Biochemist: The target is a DUF4123 domain-containing protein from Burkholderia gladioli: MPQLVDIAALDDQERTLATEYLLAERHVERAPVICAWLDSEASGDAIREHIANHLVGPGAEGADVFWRFYDPRVMSLALAVLDPSQRQALLGPVTSWTFPWAGHYWCVETSDNGRAAVDASSGWPRPDQWPRIDRSDLADRIVRRRLAFSIDHLAHLPSTLDRMFCEAVRQGITSPDALVDYALHRLRQALLVP

The starting design is an 84-residue minibinder: MRTVRIETKNGARDIKLITDGRTAIRVYIDPGIYAIYMVKSAEELYRAVEEWYESNGEEMPEEIRELLESFESIEEAIEYFRSS

The two are predicted to dock like this:
Amino acid sequence: MPQLVDIAALDDQERTLATEYLLAERHVERAPVICAWLDSEASGDAIREHIANHLVGPGAEGADVFWRFYDPRVMSLALAVLDPSQRQALLGPVTSWTFPWAGHYWCVETSDNGRAAVDASSGWPRPDQWPRIDRSDLADRIVRRRLAFSIDHLAHLPSTLDRMFCEAVRQGITSPDALVDYALHRLRQALLVP
Amino acid sequence: MRTVRIETKNGARDIKLITDGRTAIRVYIDPGIYAIYMVKSAEELYRAVEEWYESNGEEMPEEIRELLESFESIEEAIEYFRSS
């Protein structure tokens, strides 16, 4: 269960320190201690309940799985796989979710979100999305190679990796190492042809 | 707070401050999703914007060039974007 900390309850020094720690997390090659910075008008209890309601549910084959969607490595790829309405439902009462990934910050915001919330659609991945969602560890392995990305390549990196993994699977490439090798090969070619 | 929108035929971006008071370029991806490219110096800011225009086959507009060249330090850029 991830911990939720109310920034409004911190004094100025504590808030400054939390911000500096979040800045440091974007460069760390280990699992982050501070996963995200959240903005919301909702109470901490409402936010906590919403997050808890999205931690466990049916995976690709129907059995319950634990989904660490709050982990930047998981969230970055999930945002590329989920539909816009799923993204809005996943945020729930959170208006802005900012997280460190690949040496930079990323943000997902609720905008025009009333329709998605009214639809009561879930942020939970559909069975056909789960194989793609489950490749976040492979995406992380590629990010750790520290390729030199232009700002345009970086902004689209999650969707690019998802597409490359899907291409590999369509060609019958299924082992984790082979998927990573395929994607690295494709990325290196793309970086040489700007 | 001030935001400078830069545009090419292929898209638009914002130069603005982020929550820690540092200058960043926001790269819009999808509705409600963006990457935040932090810049550490006035030179880095200029170069990042110039590269974006070049990658789109365009020249940086004179008004944008004059603005970015006016910053002698990242601190001057931060002050510009903080003011409104």
């Amino acid at each position: 269960m991830p911990q939720l900390v109310d920034i409004a309850a911190l004094d100025d020094q504590e808030r400054t320190l939390a911000t500096e720690y979040l800045l440091a997390e974007r460069h760390v090659e280990r699992a982050p201690v501070i996963c995200a910075w959240l903005d919301s008008e909702a109470s901490g209890d409402a936010i906590r309940e919403h997050i808890a309601n999205h931690l466990v549910g049916p995976g690709a084959e129907g059995a319950d799985v634990f989904w660490r969607f709050y982990d930047p490595r998981v969230m970055s790829l999930a945002l590329a796989v989920l539909d816009p309405s799923q993204r809005q439902a996943l945020l729930g009462p959170v208006t802005s979710w900012t997280f460190p990934w690949a040496g930079h910050y990323w943000c997902v915001e609720t905008s025009d979100n009333g329709r998605a919330a009214v639809d009561a659609s879930s942020g939970w991945p559909r069975p056909d999305q789960w194989p793609r969602i489950d490749r976040s560890d492979l995406a992380d392995r590629i990010v750790r190679r520290r390729l030199a990305f232009s700002i345009d390549h970086l902004a689209h990196l999650p969707s690019t990796l998802d597409r490359m993994f899907c291409e590999a699977v369509r060609q019958g490439i299924t082992s984790p190492d082979a998927l990573v090798d395929y994607a690295l090969h494709r990325l290196r070619q793309a970086l040489l042809v700007p | 707070m001030r935001t400078v929108r830069i545009e090419t035929k292929n898209g638009a971006r914002d130069i603005k401050l982020i929550t820690d008071g540092r200058t960043a370029i926001r790269v819009y991806i999808d509705p409600g999703i963006y990457a935040i490219y932090m810049v550490k110096s006035a030179e880095e800011l200029y170069r990042a914007v110039e590269e974006w225009y070049e990658s789109n086959g365009e020249e940086m507009p004179e008004e944008i060039r004059e603005l970015l060249e006016s910053f002698e330090s990242i601190e001057e850029a931060i002050e510009y974007f903080r003011s409104s």

Where do they meet?

Structural biologist: The binder's fourth strand pairs with the target strand carrying Y105, W106 and C107. Nearby binder side chains cover a helical patch at target I151 and A155, while binder R13 and D30 form salt bridges with target D152 and R87, respectively. All structures and binding outcomes here are computed, not measured.

Biochemist: Call the best design at each stage the parent sequence. If the binder carried R26Y and I36R, would it bind more strongly?

Structural biologist: No, predicted binding weakens greatly, and the mutant has no reliable placement. Binder R26, on the third strand, only grazes target E109, whereas I36, on the fourth, lies against target Y105 and bonds to its backbone. A charge may suit that spot poorly, but either mutation could be responsible.

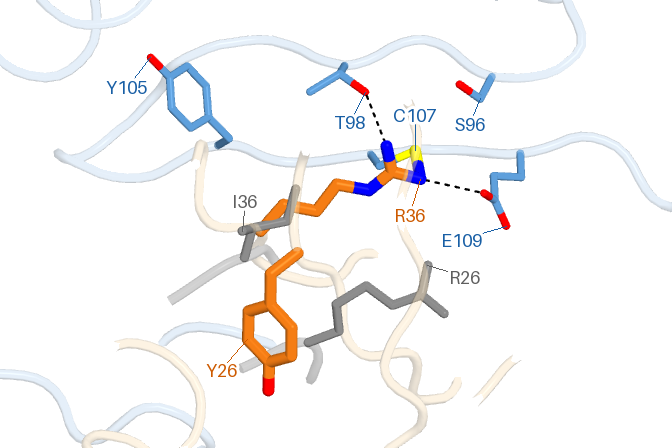
Binder R26Y and I36R near target Y105, C107 and E109, with old side chains gray, new ones orange and target residues blue. Here and below, any dashes link polar atoms that lie close in one sampled model; only those that persist from model to model count as bonds in the text.

Biochemist: Is the R26W mutant worse at binding than the parent sequence?

Structural biologist: Yes, far worse in the prediction, with no convincing complex. Arginine's slight contact with target E109 hardly explains so much. Its charge may matter near that acid, or a bulky ring may be hard to accommodate.

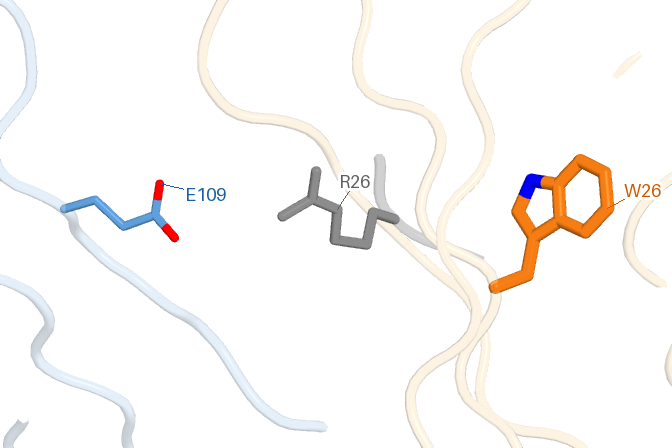
Binder R26W, laid onto the earlier design's pose, beside target E109.

Biochemist: Would D20E with S55R be worth keeping?

Structural biologist: Not especially; computed binding barely changes. In a binder loop, E20 rests on target T19, which D20 only brushes. On the first helix, R55 turns a marginal contact with target D152 into a salt bridge. Competition from water may limit what these contacts are worth.

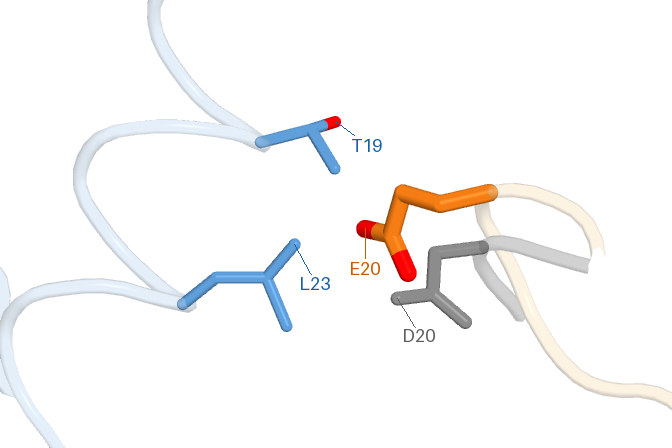
Binder D20E beside target T19 and L23.

Biochemist: Would T19L in the binder strengthen binding?

Structural biologist: Yes, predicted binding gets much stronger. The loop threonine has no steady partner, but leucine nestles against target L22, W37, T98 and Y105. Covering that largely hydrophobic patch probably drives the gain. Binder D20 also acquires a salt bridge with target R15, although binder Y34 loses its hydrogen bond to target E109. This mutant becomes the parent sequence.

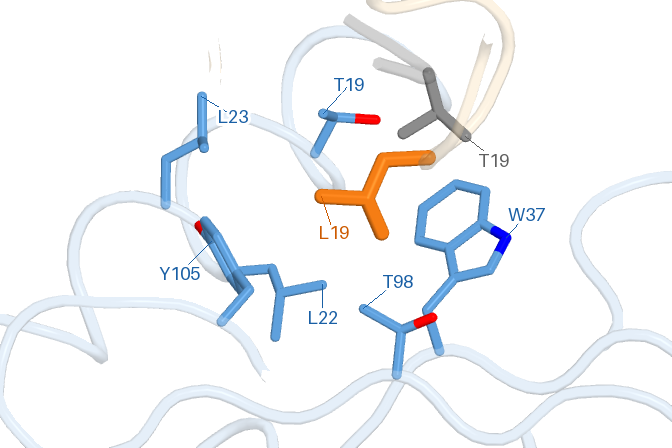
Binder T19L among target L22, W37, T98 and Y105.

Biochemist: Does R13P bind worse than this parent sequence?

Structural biologist: Yes, it is expected to be far worse. The salt bridge from the binder's second strand to target D152 disappears, and proline makes no lasting contact. Lacking a backbone amide hydrogen, it may also disturb the strand.

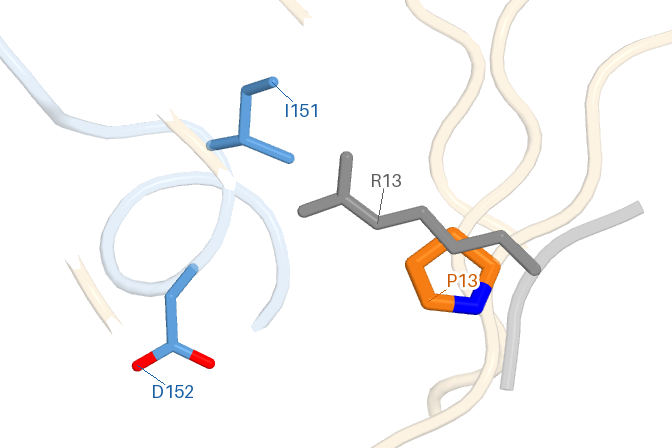
Binder R13P near target I151 and D152.

Biochemist: Would R13L be worth adopting?

Structural biologist: No, modelled binding declines, though less than with proline. Leucine generally suits strands, yet it too loses the bridge to target D152 and finds no replacement. That suggests arginine's charge pairing itself contributes.

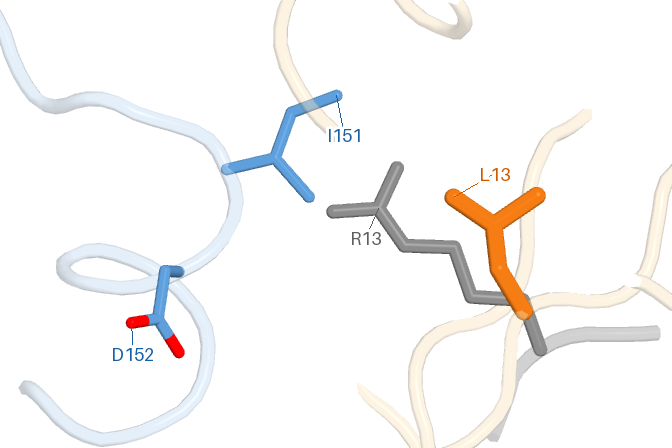
Binder R13L with target I151 and D152.

Biochemist: If the binder carried P31Q, would it hold more tightly?

Structural biologist: No, predicted binding stays about the same. The loop proline skims target R87, while glutamine makes a backbone hydrogen bond to it and leans on target P84. Losing proline's rigidity might offset those additions.

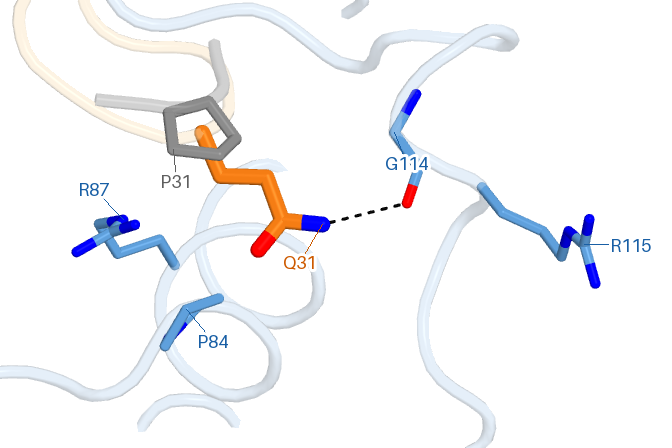
Binder P31Q near target P84 and R87.

Biochemist: Is the mutant with L19D and Y34M a poorer binder?

Structural biologist: Yes, much poorer by prediction, with no dependable docking. In the parent sequence, L19 covers the patch around target W37, and Y34 pairs with the backbone of target C107. Aspartate on that greasy surface is the likelier culprit, but this pair cannot clear methionine.

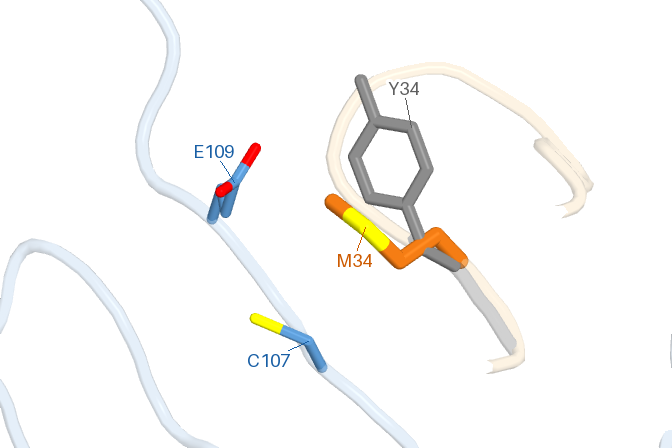
Binder Y34M beside target C107 and E109.

Biochemist: Would R26W together with Y34S be worth keeping?

Structural biologist: No, computed binding falls sharply. In this parent sequence, binder R26 forms a salt bridge with target E109; tryptophan has no stable contact. Serine keeps the backbone bond to target C107, but the binder shifts and its L19 leaves target T98 and Y105. R26W fares badly alone in the starting design, so serine need not be to blame.

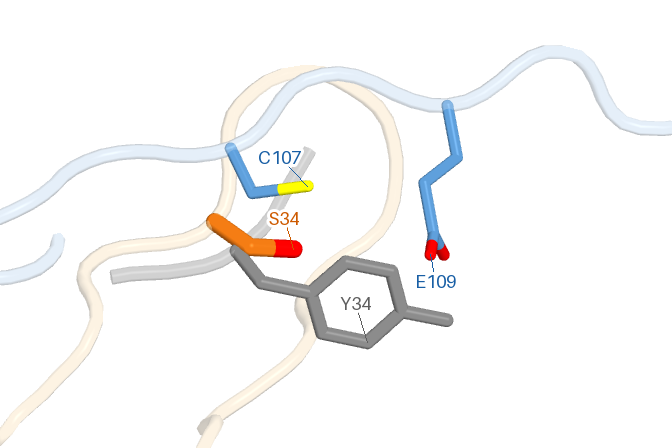
Binder Y34S with target C107 and E109.

Biochemist: Would I33Y and I36L make binding stronger?

Structural biologist: Yes, the prediction improves, and both fourth-strand mutations join the parent sequence. Binder I33 touches target R87 and V108; tyrosine keeps R87 and exchanges V108 for L79, perhaps helped by its longer reach. Binder L36 retains isoleucine's packing and backbone bond with target Y105 but gives up target W106 and C107. Neither mutation can take the credit alone.

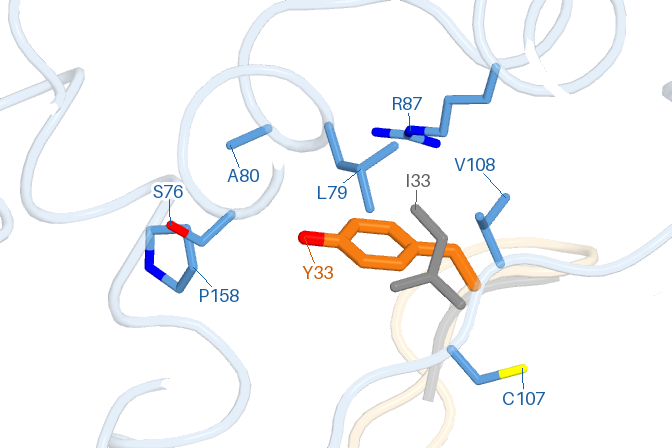
Binder I33Y among target L79, R87 and V108.

Biochemist: Is A35I with A48F worse than that parent sequence?

Structural biologist: Yes, far worse as modelled. On the fourth strand, binder A35 fits against target W106 and A155, and isoleucine adds target H104, I151 and L154. On the first helix, F48 presses on target I151, which alanine scarcely reaches. However, binder V27 and Y37 lose some packing, and binder M38 loses its backbone hydrogen bond to target H104. The added bulk may wedge the surfaces apart.

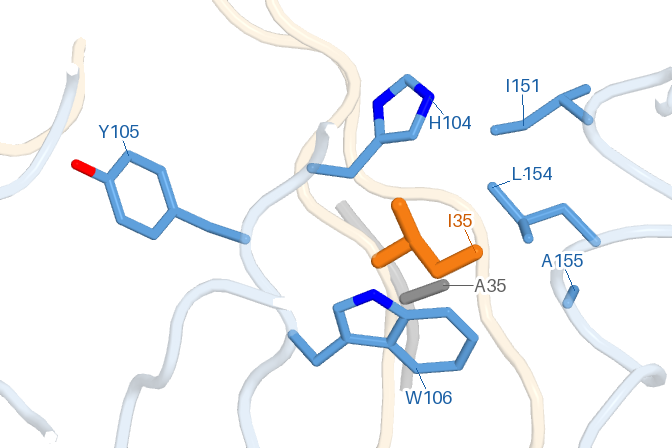
Binder A35I among target H104, W106, I151, L154 and A155.

Biochemist: Would A35L and Y37E be useful additions?

Structural biologist: No, expected binding drops steeply, and no trustworthy arrangement emerges. Leucine may crowd alanine's space by target W106 and A155. Glutamate puts a charge where the binder's Y37 ring lies against target H104, I151 and L154. Either could do the damage.

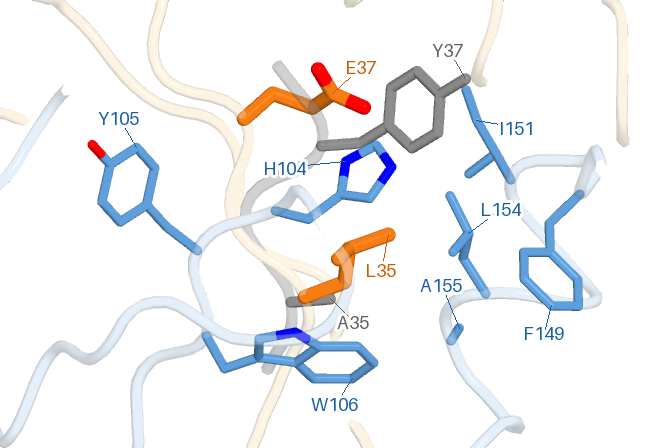
Binder A35L and Y37E near target H104, W106, I151 and A155.

Biochemist: With D20Q and R22M, would binding get stronger?

Structural biologist: No, it is predicted to stay much the same. Binder residue 20 moves from target T19 to target W37. On the third strand, M22 keeps arginine's contact with target L23 and adds target Y105. These positions seem to tolerate losing their charges, at least together.

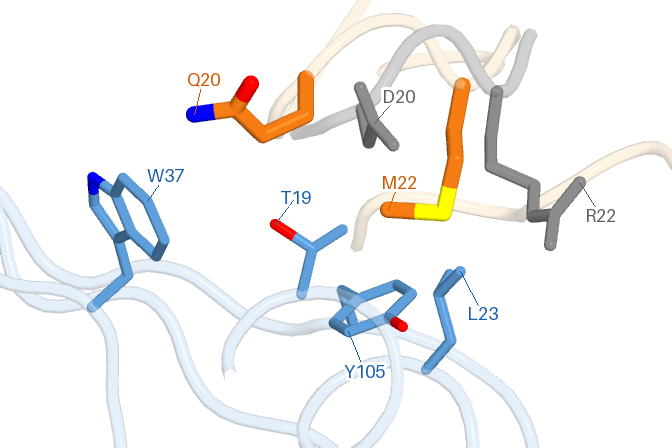
Binder D20Q and R22M near target T19, L23, W37 and Y105.

Biochemist: Is I25L worse than the parent sequence?

Structural biologist: Yes, computed binding is worse. Both side chains on this third-strand position only graze target I151, so direct contacts don't explain it. Binder M38 loses its backbone bond to target H104 while binder R26 gains a salt bridge to target E109, hinting at a small rearrangement.

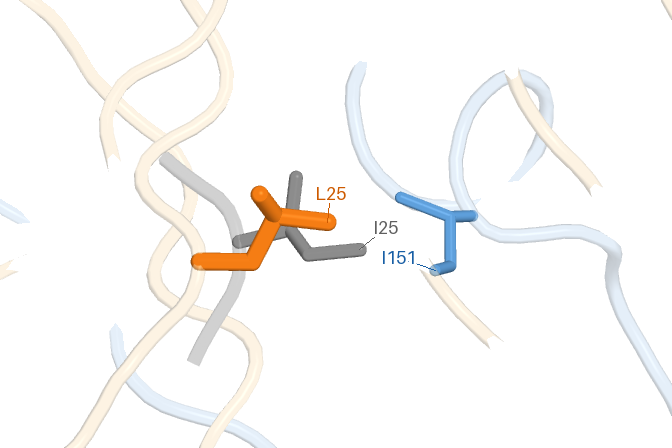
Binder I25L beside target I151.

Biochemist: Would G32N be worth adopting?

Structural biologist: Not especially; modelled binding hardly moves. Asparagine preserves the loop glycine's backbone hydrogen bond with target E109 and adds contact with target S111. The backbone pairing may be what counts here.

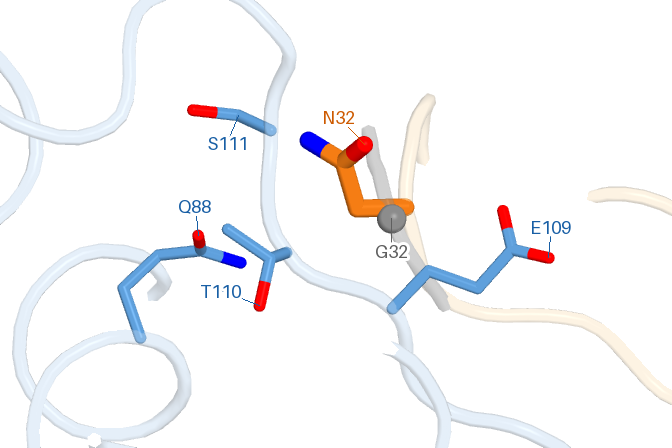
Binder G32N near target E109 and S111.

Biochemist: If the binder carried D14K and L36I, would binding strengthen?

Structural biologist: No, it is predicted to weaken greatly. Neither aspartate nor lysine at binder position 14, on the second strand, holds a target contact, and isoleucine keeps leucine's interactions with target Y105. Elsewhere, binder I18 leaves that tyrosine, and binder L19 leaves target L22 and W37. Those losses may explain the drop, but cannot be assigned to either mutation.

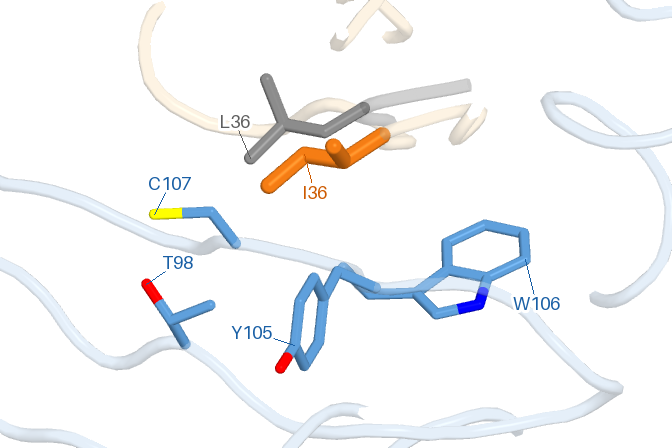
Binder L36I near target T98, Y105, W106 and C107.

Biochemist: Is L36R alone worse than the parent sequence?

Structural biologist: Yes, far worse in the prediction. Leucine lies against target Y105 within the strand pairing, whereas the arginine mutant cannot be placed reliably. A long, charged side chain probably fits poorly in this hydrophobic seam, which also agrees with the earlier mutant containing I36R.

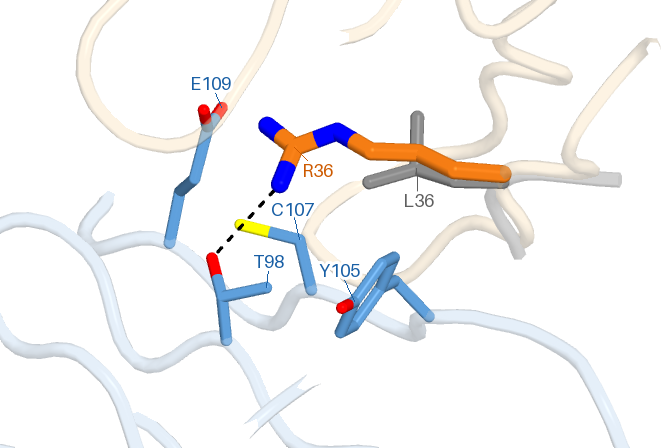
Binder L36R near target T98, Y105, C107 and E109.

Biochemist: Which design comes out best overall?

Structural biologist: The one carrying T19L, I33Y and I36L, which has a confidently modelled interface and is predicted to bind far better than the start: MRTVRIETKNGARDIKLILDGRTAIRVYIDPGYYALYMVKSAEELYRAVEEWYESNGEEMPEEIRELLESFESIEEAIEYFRSS

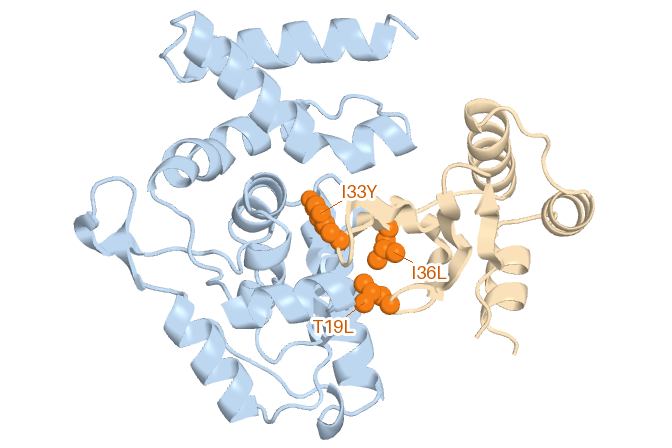
The whole final complex, with the target pale blue, the binder pale orange and side chains that differ from the start as orange spheres.

Biochemist: So what does this target want from a binder?

Structural biologist: The predictions favor backbone pairing along target H104 to E109, supported by hydrophobic packing. The clearest gain comes from leucine at binder position 19, covering target L22, W37 and Y105. They also favor arginine at binder 13 opposite target D152 and, as a pair, tyrosine at 33 and leucine at 36. A small residue at binder 35 and an aromatic one at 37 look preferable, though that evidence comes from paired mutations. Binder I25 and R26 are best retained, despite their modest contacts.

The predictions argue against proline or leucine at binder 13, tryptophan at 26 and arginine at 36, and less directly against tyrosine at 26 and acids at 19 or 37. Extra contacts from binder positions 20, 22, 31, 32 and 55 bring little computed benefit, so the priority is to cover the hydrophobic patch while keeping the strands paired.